Fitting a nanobody to a DUF5626 domain

How does a binder grip a surface where acidic side chains lie beside greasy ones? Covering hydrophobic groups is favorable, but covering a charge is costly unless a polar partner replaces the water around it. This is the problem posed by a site, built mostly of strands, on a DUF5626 domain-containing protein from Lentilactobacillus hilgardii.

The target: MMNKSALILTASLILGFGMGTTTTSSQAASWHKGTPAALKGVWRTHRDKIATKTYEYYILKIKGTKIHDISVESHQGSITEDVGPMYVHNVHYRYRGNHTYQIKAKNDIGNTAMQLRIRWINRYKIRTYMNNGNHWVGGNYYR

The starting nanobody: DVQLVESGGGLVQPGGSLRLSCAASESISSVSAMAWYRQGPGEQRELVAVIAGRLFMVYADSVKGRFTISRDNAKNMVYLLMSNLRPEDTAVYYCNRYNGEPWGQGTQVTVSS

Predicted complex (target, then binder):
């Protein structure tokens, strides 16, 4: 019983030998490094009043391979912006259909995994979805 | 520094649920990262969960899927909703700014059969 080594030699080409045969099915396994081009930019929520003369809103910066989630508070016209340990690294995304991207990354805090989904609504509006335990919670961001 | 008071702990059966609360003595800036920690008998204090911004929530692997951190900046509150509790979740739970000091007295959670 002889198996030709040539049949097995295409193991890496069989991953790609799906060149004709299997490469078309790799969409589900394909994660792209970085952030989606359509989502890159600086996005802001509408502001909310949280106390007398006090408002809050959020900024989501999506650049290259980084996502930065910033909280902003305004009290009597003074603004504070937090850029603390909200950085992530090892950002990857994949398209999920219906203008929705799934994003995975590792948090600089404890190097733990995180995931979120972002739906592109139009070039001025996105909607985010965060898994908060057993369900997804959404938020609208604008530019 | 902000004074933080934890509450909501107690004795609960395995599989049960509790909601811990953390009340701040003054406005918790919505720009600060807030966290829950816990310390079991004879153990080091460990990070349980962090919340910063709107989207940024991190959980220790041992509690992922069972615990949920949240905050209500209008009320100066941070919460930890704990579900499907296990005996190994028994600890004193502390709220603080992420990497903050000093520590409050905490709230005891005991999960026993």

All structures and binding effects here are predicted by computer, and none has been measured. Numbering runs sequentially along each chain and follows no antibody scheme. Each step edits the working design, the best binder so far.

1. What does S30→R/L55→I do to the starting design? In the binder's CDR1, S30 makes backbone hydrogen bonds with target S71 and E73, while L55 in CDR2 touches target L60, D69 and T128. The pair is predicted to boost binding greatly, and both edits enter the working design. R30 forms a salt bridge with E73 and lies against target I50. I55 keeps its predecessor's contacts, including a backbone hydrogen bond to D69, and adds target L116, M130 and Y141. Charge pairing and fuller hydrophobic burial may both help, but their shares cannot be separated.

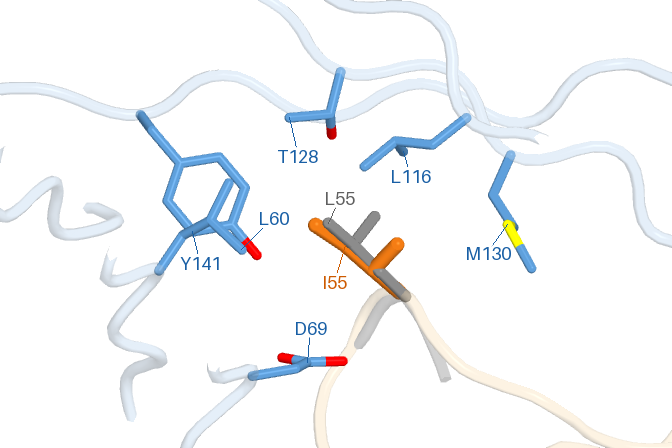
L55→I among target L60, D69, L116, T128, M130 and Y141, with the old side chain gray, the new one orange and target residues blue. Dashes in these pictures mark polar contacts in a single prediction; a bond that most other predictions lack is treated as absent in the text.

2. How does I55→P fare at that spot? Binder I55 fills the largely hydrophobic patch and bonds to target D69 through its backbone. Computed binding goes down sharply, and no reliable pose emerges. Proline has no backbone NH and a shorter reach, so it probably compromises both roles.

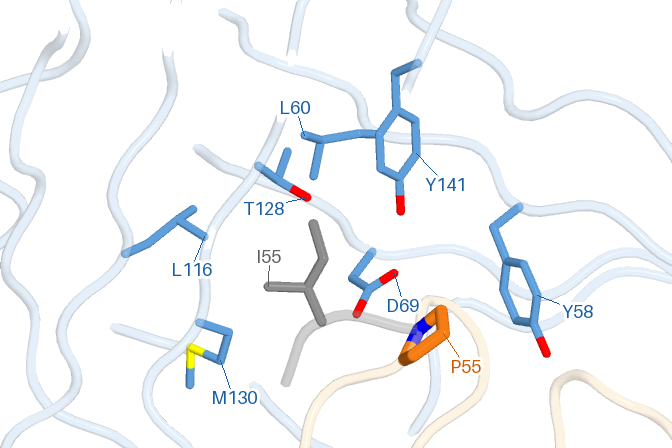
I55→P overlaid on the earlier pose, near target L60, D69, L116 and M130.

3. What about G53→P, nearby in CDR2? Binder G53 makes a backbone hydrogen bond with target S71. This variant comes out far behind in the prediction, with its placement uncertain. Proline's ring may forbid a backbone shape that glycine adopts easily.

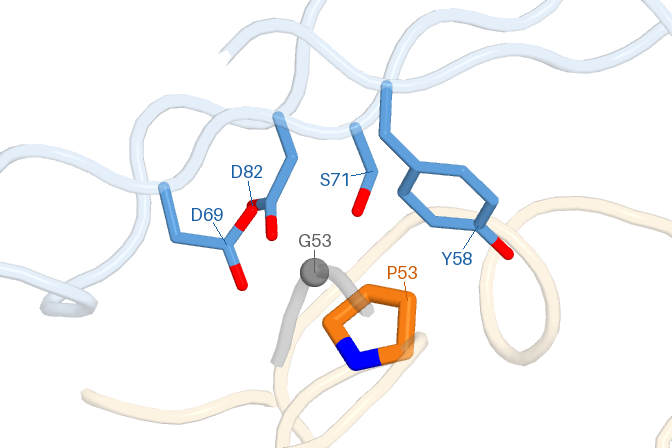
G53→P beside target Y58, D69, S71 and D82.

4. What follows from shortening two side chains with V31→A/R54→G? Binder V31 nestles among target S71, V72, E73, E81 and D82. R54 rests on target T45 and Y58, with a backbone hydrogen bond to D69. Predicted affinity decreases steeply, and the model cannot dock the variant convincingly. Lost packing is a plausible cause, though this step cannot assign it to either edit.

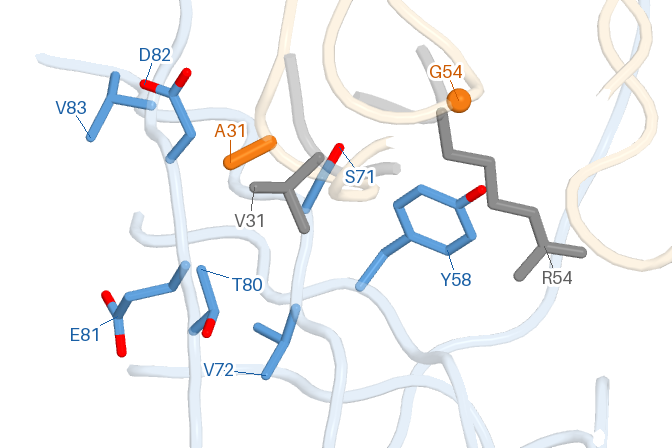
V31→A/R54→G overlaid on the earlier pose, with target Y58, S71, V72, E81 and D82.

5. How does CDR2 respond to G53→D/Y59→P? Binder G53 bonds to target S71, whereas Y59 only grazes target T112 and N132. The combination is predicted to be very harmful and yields no trustworthy pose. Aspartate might crowd the backbone or repel target D69, and proline might distort the binder's strand. Either could be responsible.

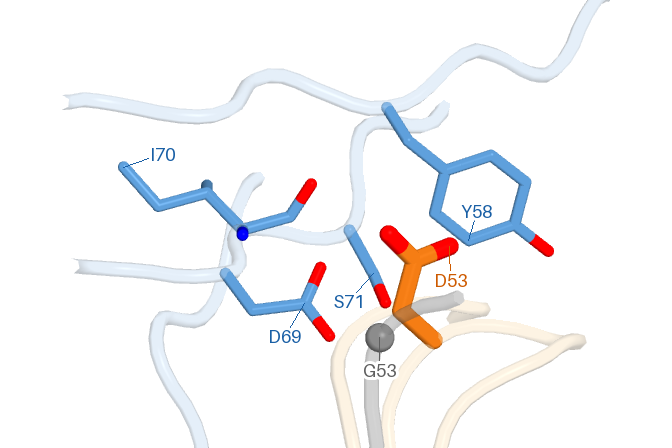
G53→D overlaid on the earlier pose, near target Y58, D69, I70 and S71.

6. What does R54→G do alone? Binder R54 lies along target T45 and Y58 and bonds to D69 through its backbone. The edit is predicted to diminish binding severely, again without a dependable pose. Glycine can still make backbone bonds, so the missing side chain or added flexibility is the likely cause. This edit could account for step 4, leaving the effect of V31→A unknown.

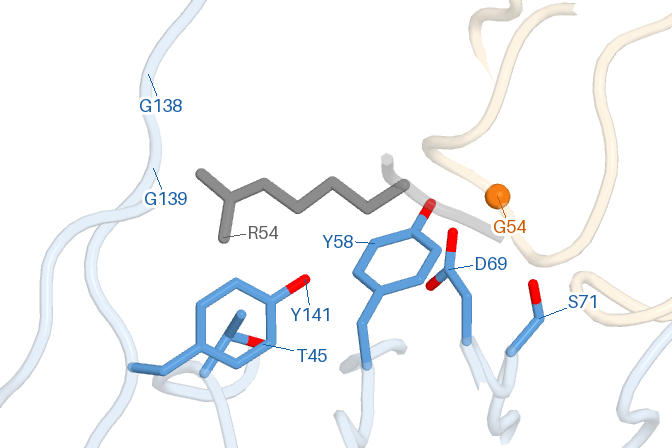
R54→G overlaid on the earlier pose, near target T45, Y58, D69 and Y141.

7. What happens with V31→W/I55→M? Both old binder residues are branched, V31 sitting by target S71, V72 and D82, and I55 in the patch around target L60 and M130. Computed binding goes down a long way. The binder shifts, W31 merely brushes target V83, M55 retains only L116, and the bond from binder G53 to S71 disappears. Tryptophan may be too bulky or methionine the wrong shape.

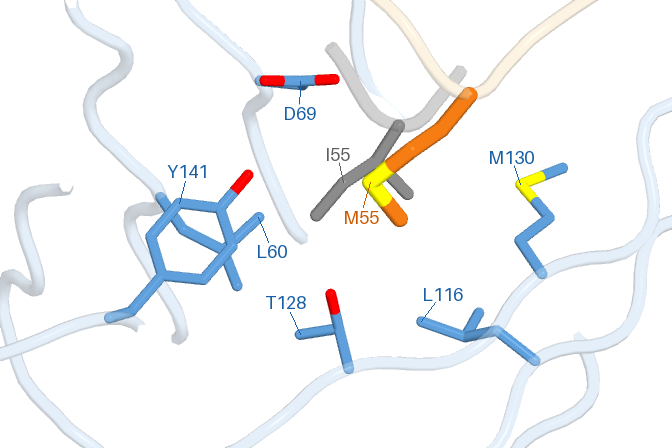
I55→M with target L60, D69, L116, T128, M130 and Y141.

8. What is the effect of V58→A/Y98→H? Binder V58 in CDR2 contacts target M86, N107 and I109, and Y98 in CDR3 also leans on I109. The pair comes out well behind in the prediction. H98 still reaches I109, but A58 makes only glancing contacts, and the binder moves, pulling V31 off target S71 and V72. Reduced hydrophobic cover around I109 may be the reason, with neither edit isolated.

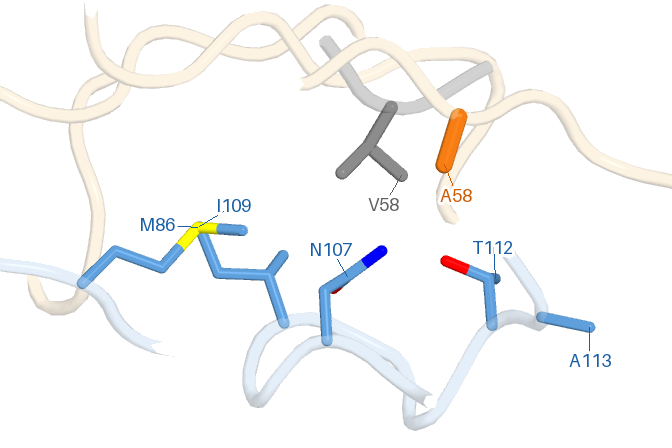
V58→A near target M86, N107, I109, T112 and A113.

9. How does a positive charge fare in CDR3, with Y98→K? The binder's tyrosine rests against target I109. Predicted affinity decreases greatly. K98 keeps that contact and gains a salt bridge with target D108, but the pose changes: binder R30 leaves target I50, and V31 leaves S71 and V72. The new charge pair apparently cannot make up for the fit lost elsewhere.

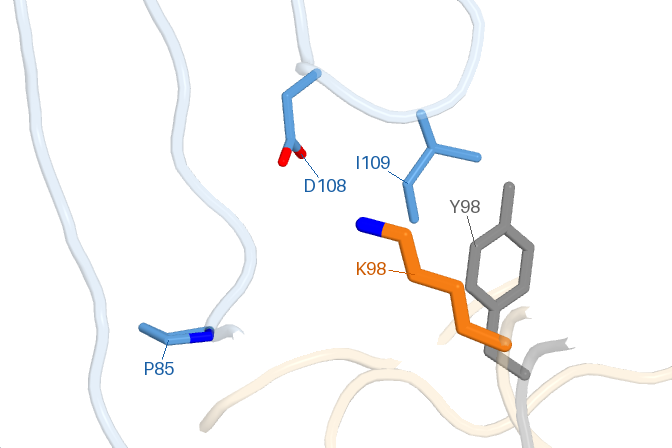
Y98→K beside target P85, D108 and I109.

10. Does one extra carbon matter, as in V31→I? Binder V31 touches target S71, V72, E73, E81 and D82. The edit is predicted to be very harmful. I31 only skims D82, and the backbone bonds from binder G53 to S71 and F56 to target D69 are lost. The niche seems too tight for anything larger than valine, which also fits the tryptophan result.

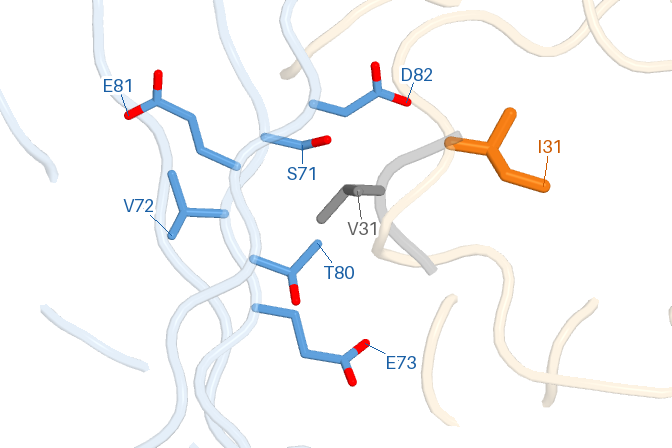
V31→I with target S71, V72, E73, T80, E81 and D82.

11. What comes of exchanging one base for another with R54→K? Binder R54 contacts target T45 and Y58, and its backbone bonds to D69. Predicted affinity increases clearly, and K54 joins the working design. Lysine preserves those interactions and also reaches target Y141, although binder I55 stops packing against D69. The slimmer tip may fit better by the tyrosines while keeping the positive charge.

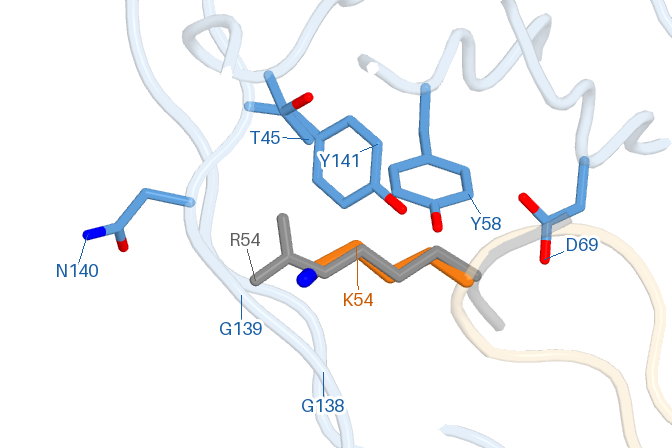
R54→K near target T45, Y58, D69 and Y141.

12. And K54→M, similar in length but neutral? Binder K54 lies against target T45, Y58 and Y141. Computed binding goes down heavily. M54 finds no lasting partner, the binder repositions, and its R30 loses the salt bridge with target E73. Taken with glycine, arginine and lysine, this suggests that the position needs positive charge as well as length, although it shows no salt bridge of its own.

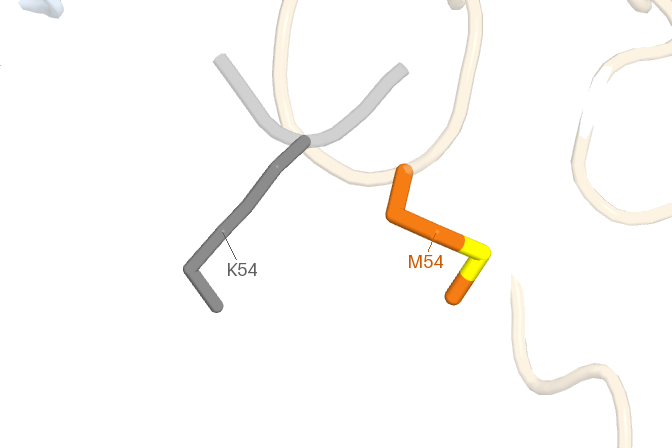
K54→M, with the earlier binder overlaid on the variant's pose.

13. How does the site take a larger ring, with F56→W? Binder F56 in CDR2 sits among target I67, D69, M86, Y87, V88 and M114, with a backbone bond to D69. The edit is predicted to diminish binding greatly. W56 reaches target L116 and M130 but gives up D69, Y87 and V88 as the pose shifts. The bigger ring probably cannot settle where phenylalanine does.

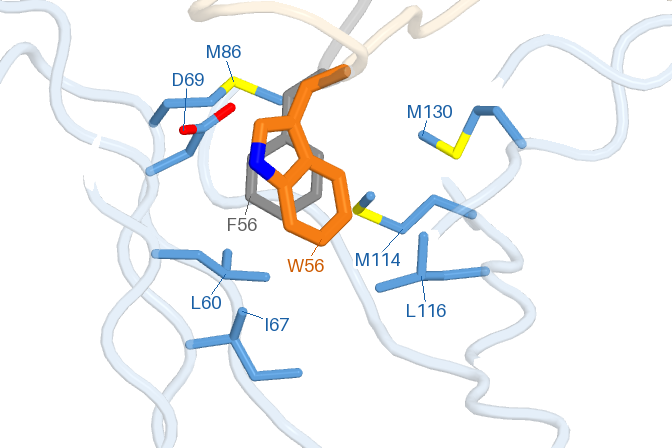
F56→W among target I67, D69, M86, M114, L116 and M130.

14. What about Y59→W? In the working design, binder Y59 now hydrogen bonds to target N132. The variant comes out far behind in the prediction. W59 scarcely meets N132, and the binder moves, loosening the hold of R30 and V31. Losing the tyrosine hydroxyl may contribute, though that contact hardly explains so large a change.

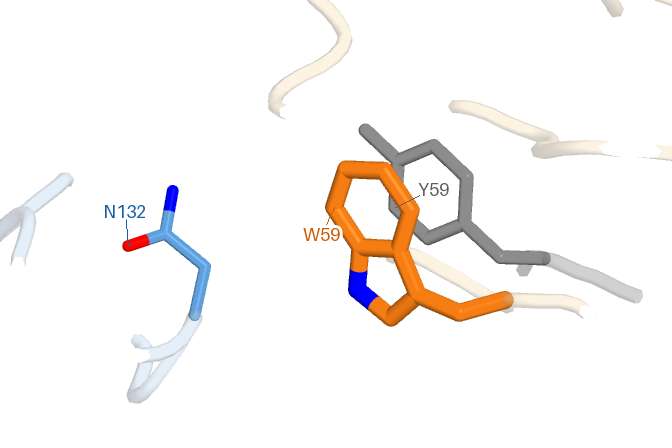
Y59→W beside target N132.

15. What does S32→P/V50→I do? Binder S32 in CDR1 lightly touches target D82, and V50 in CDR2 packs against target I109. Predicted affinity decreases sharply, with no credible pose to inspect. Proline may bend CDR1 or isoleucine may crowd the interface, but the two effects cannot be told apart.

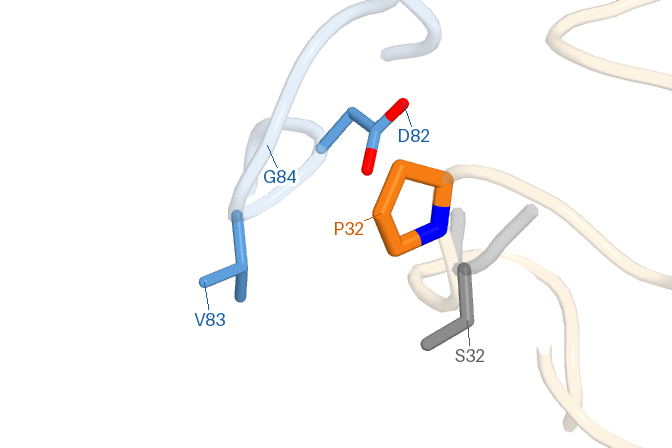
S32→P overlaid on the earlier pose, near target D82, V83 and G84.

The best design is the one from step 11, carrying S30→R/R54→K/L55→I. It comes out far ahead of the start in the prediction, with a confidently modelled interface.

Its sequence: DVQLVESGGGLVQPGGSLRLSCAASESISRVSAMAWYRQGPGEQRELVAVIAGKIFMVYADSVKGRFTISRDNAKNMVYLLMSNLRPEDTAVYYCNRYNGEPWGQGTQVTVSS

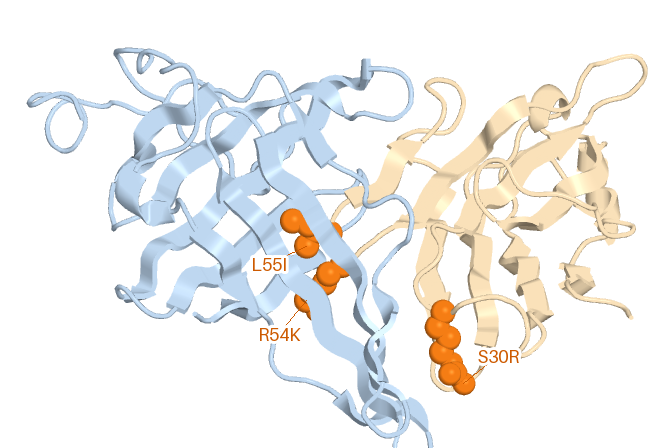
The whole final complex, with the target pale blue, the binder pale orange and side chains that differ from the start as orange spheres.

What does this target want? The predictions favor a CDR2 backbone that hydrogen bonds to target S71 and D69 through binder positions 53 to 56. Along it they favor glycine at 53, a long positive side chain at 54 (lysine over arginine) and phenylalanine at 56, against target I67, M86, V88 and M114. In CDR1, they favor arginine at 30 facing target E73 and a compact valine at 31. Isoleucine suits 55, though it was only introduced together with R30, and its hydrophobic contacts do not persist in the final model. Binder V50, V58 and Y98 cover target I109, and Y59 bonds to target N132.

The predictions argue against proline at 53 or 55, extra bulk at 31, 56 or 59, a neutral residue at 54, and a new salt bridge that comes at the cost of the overall fit.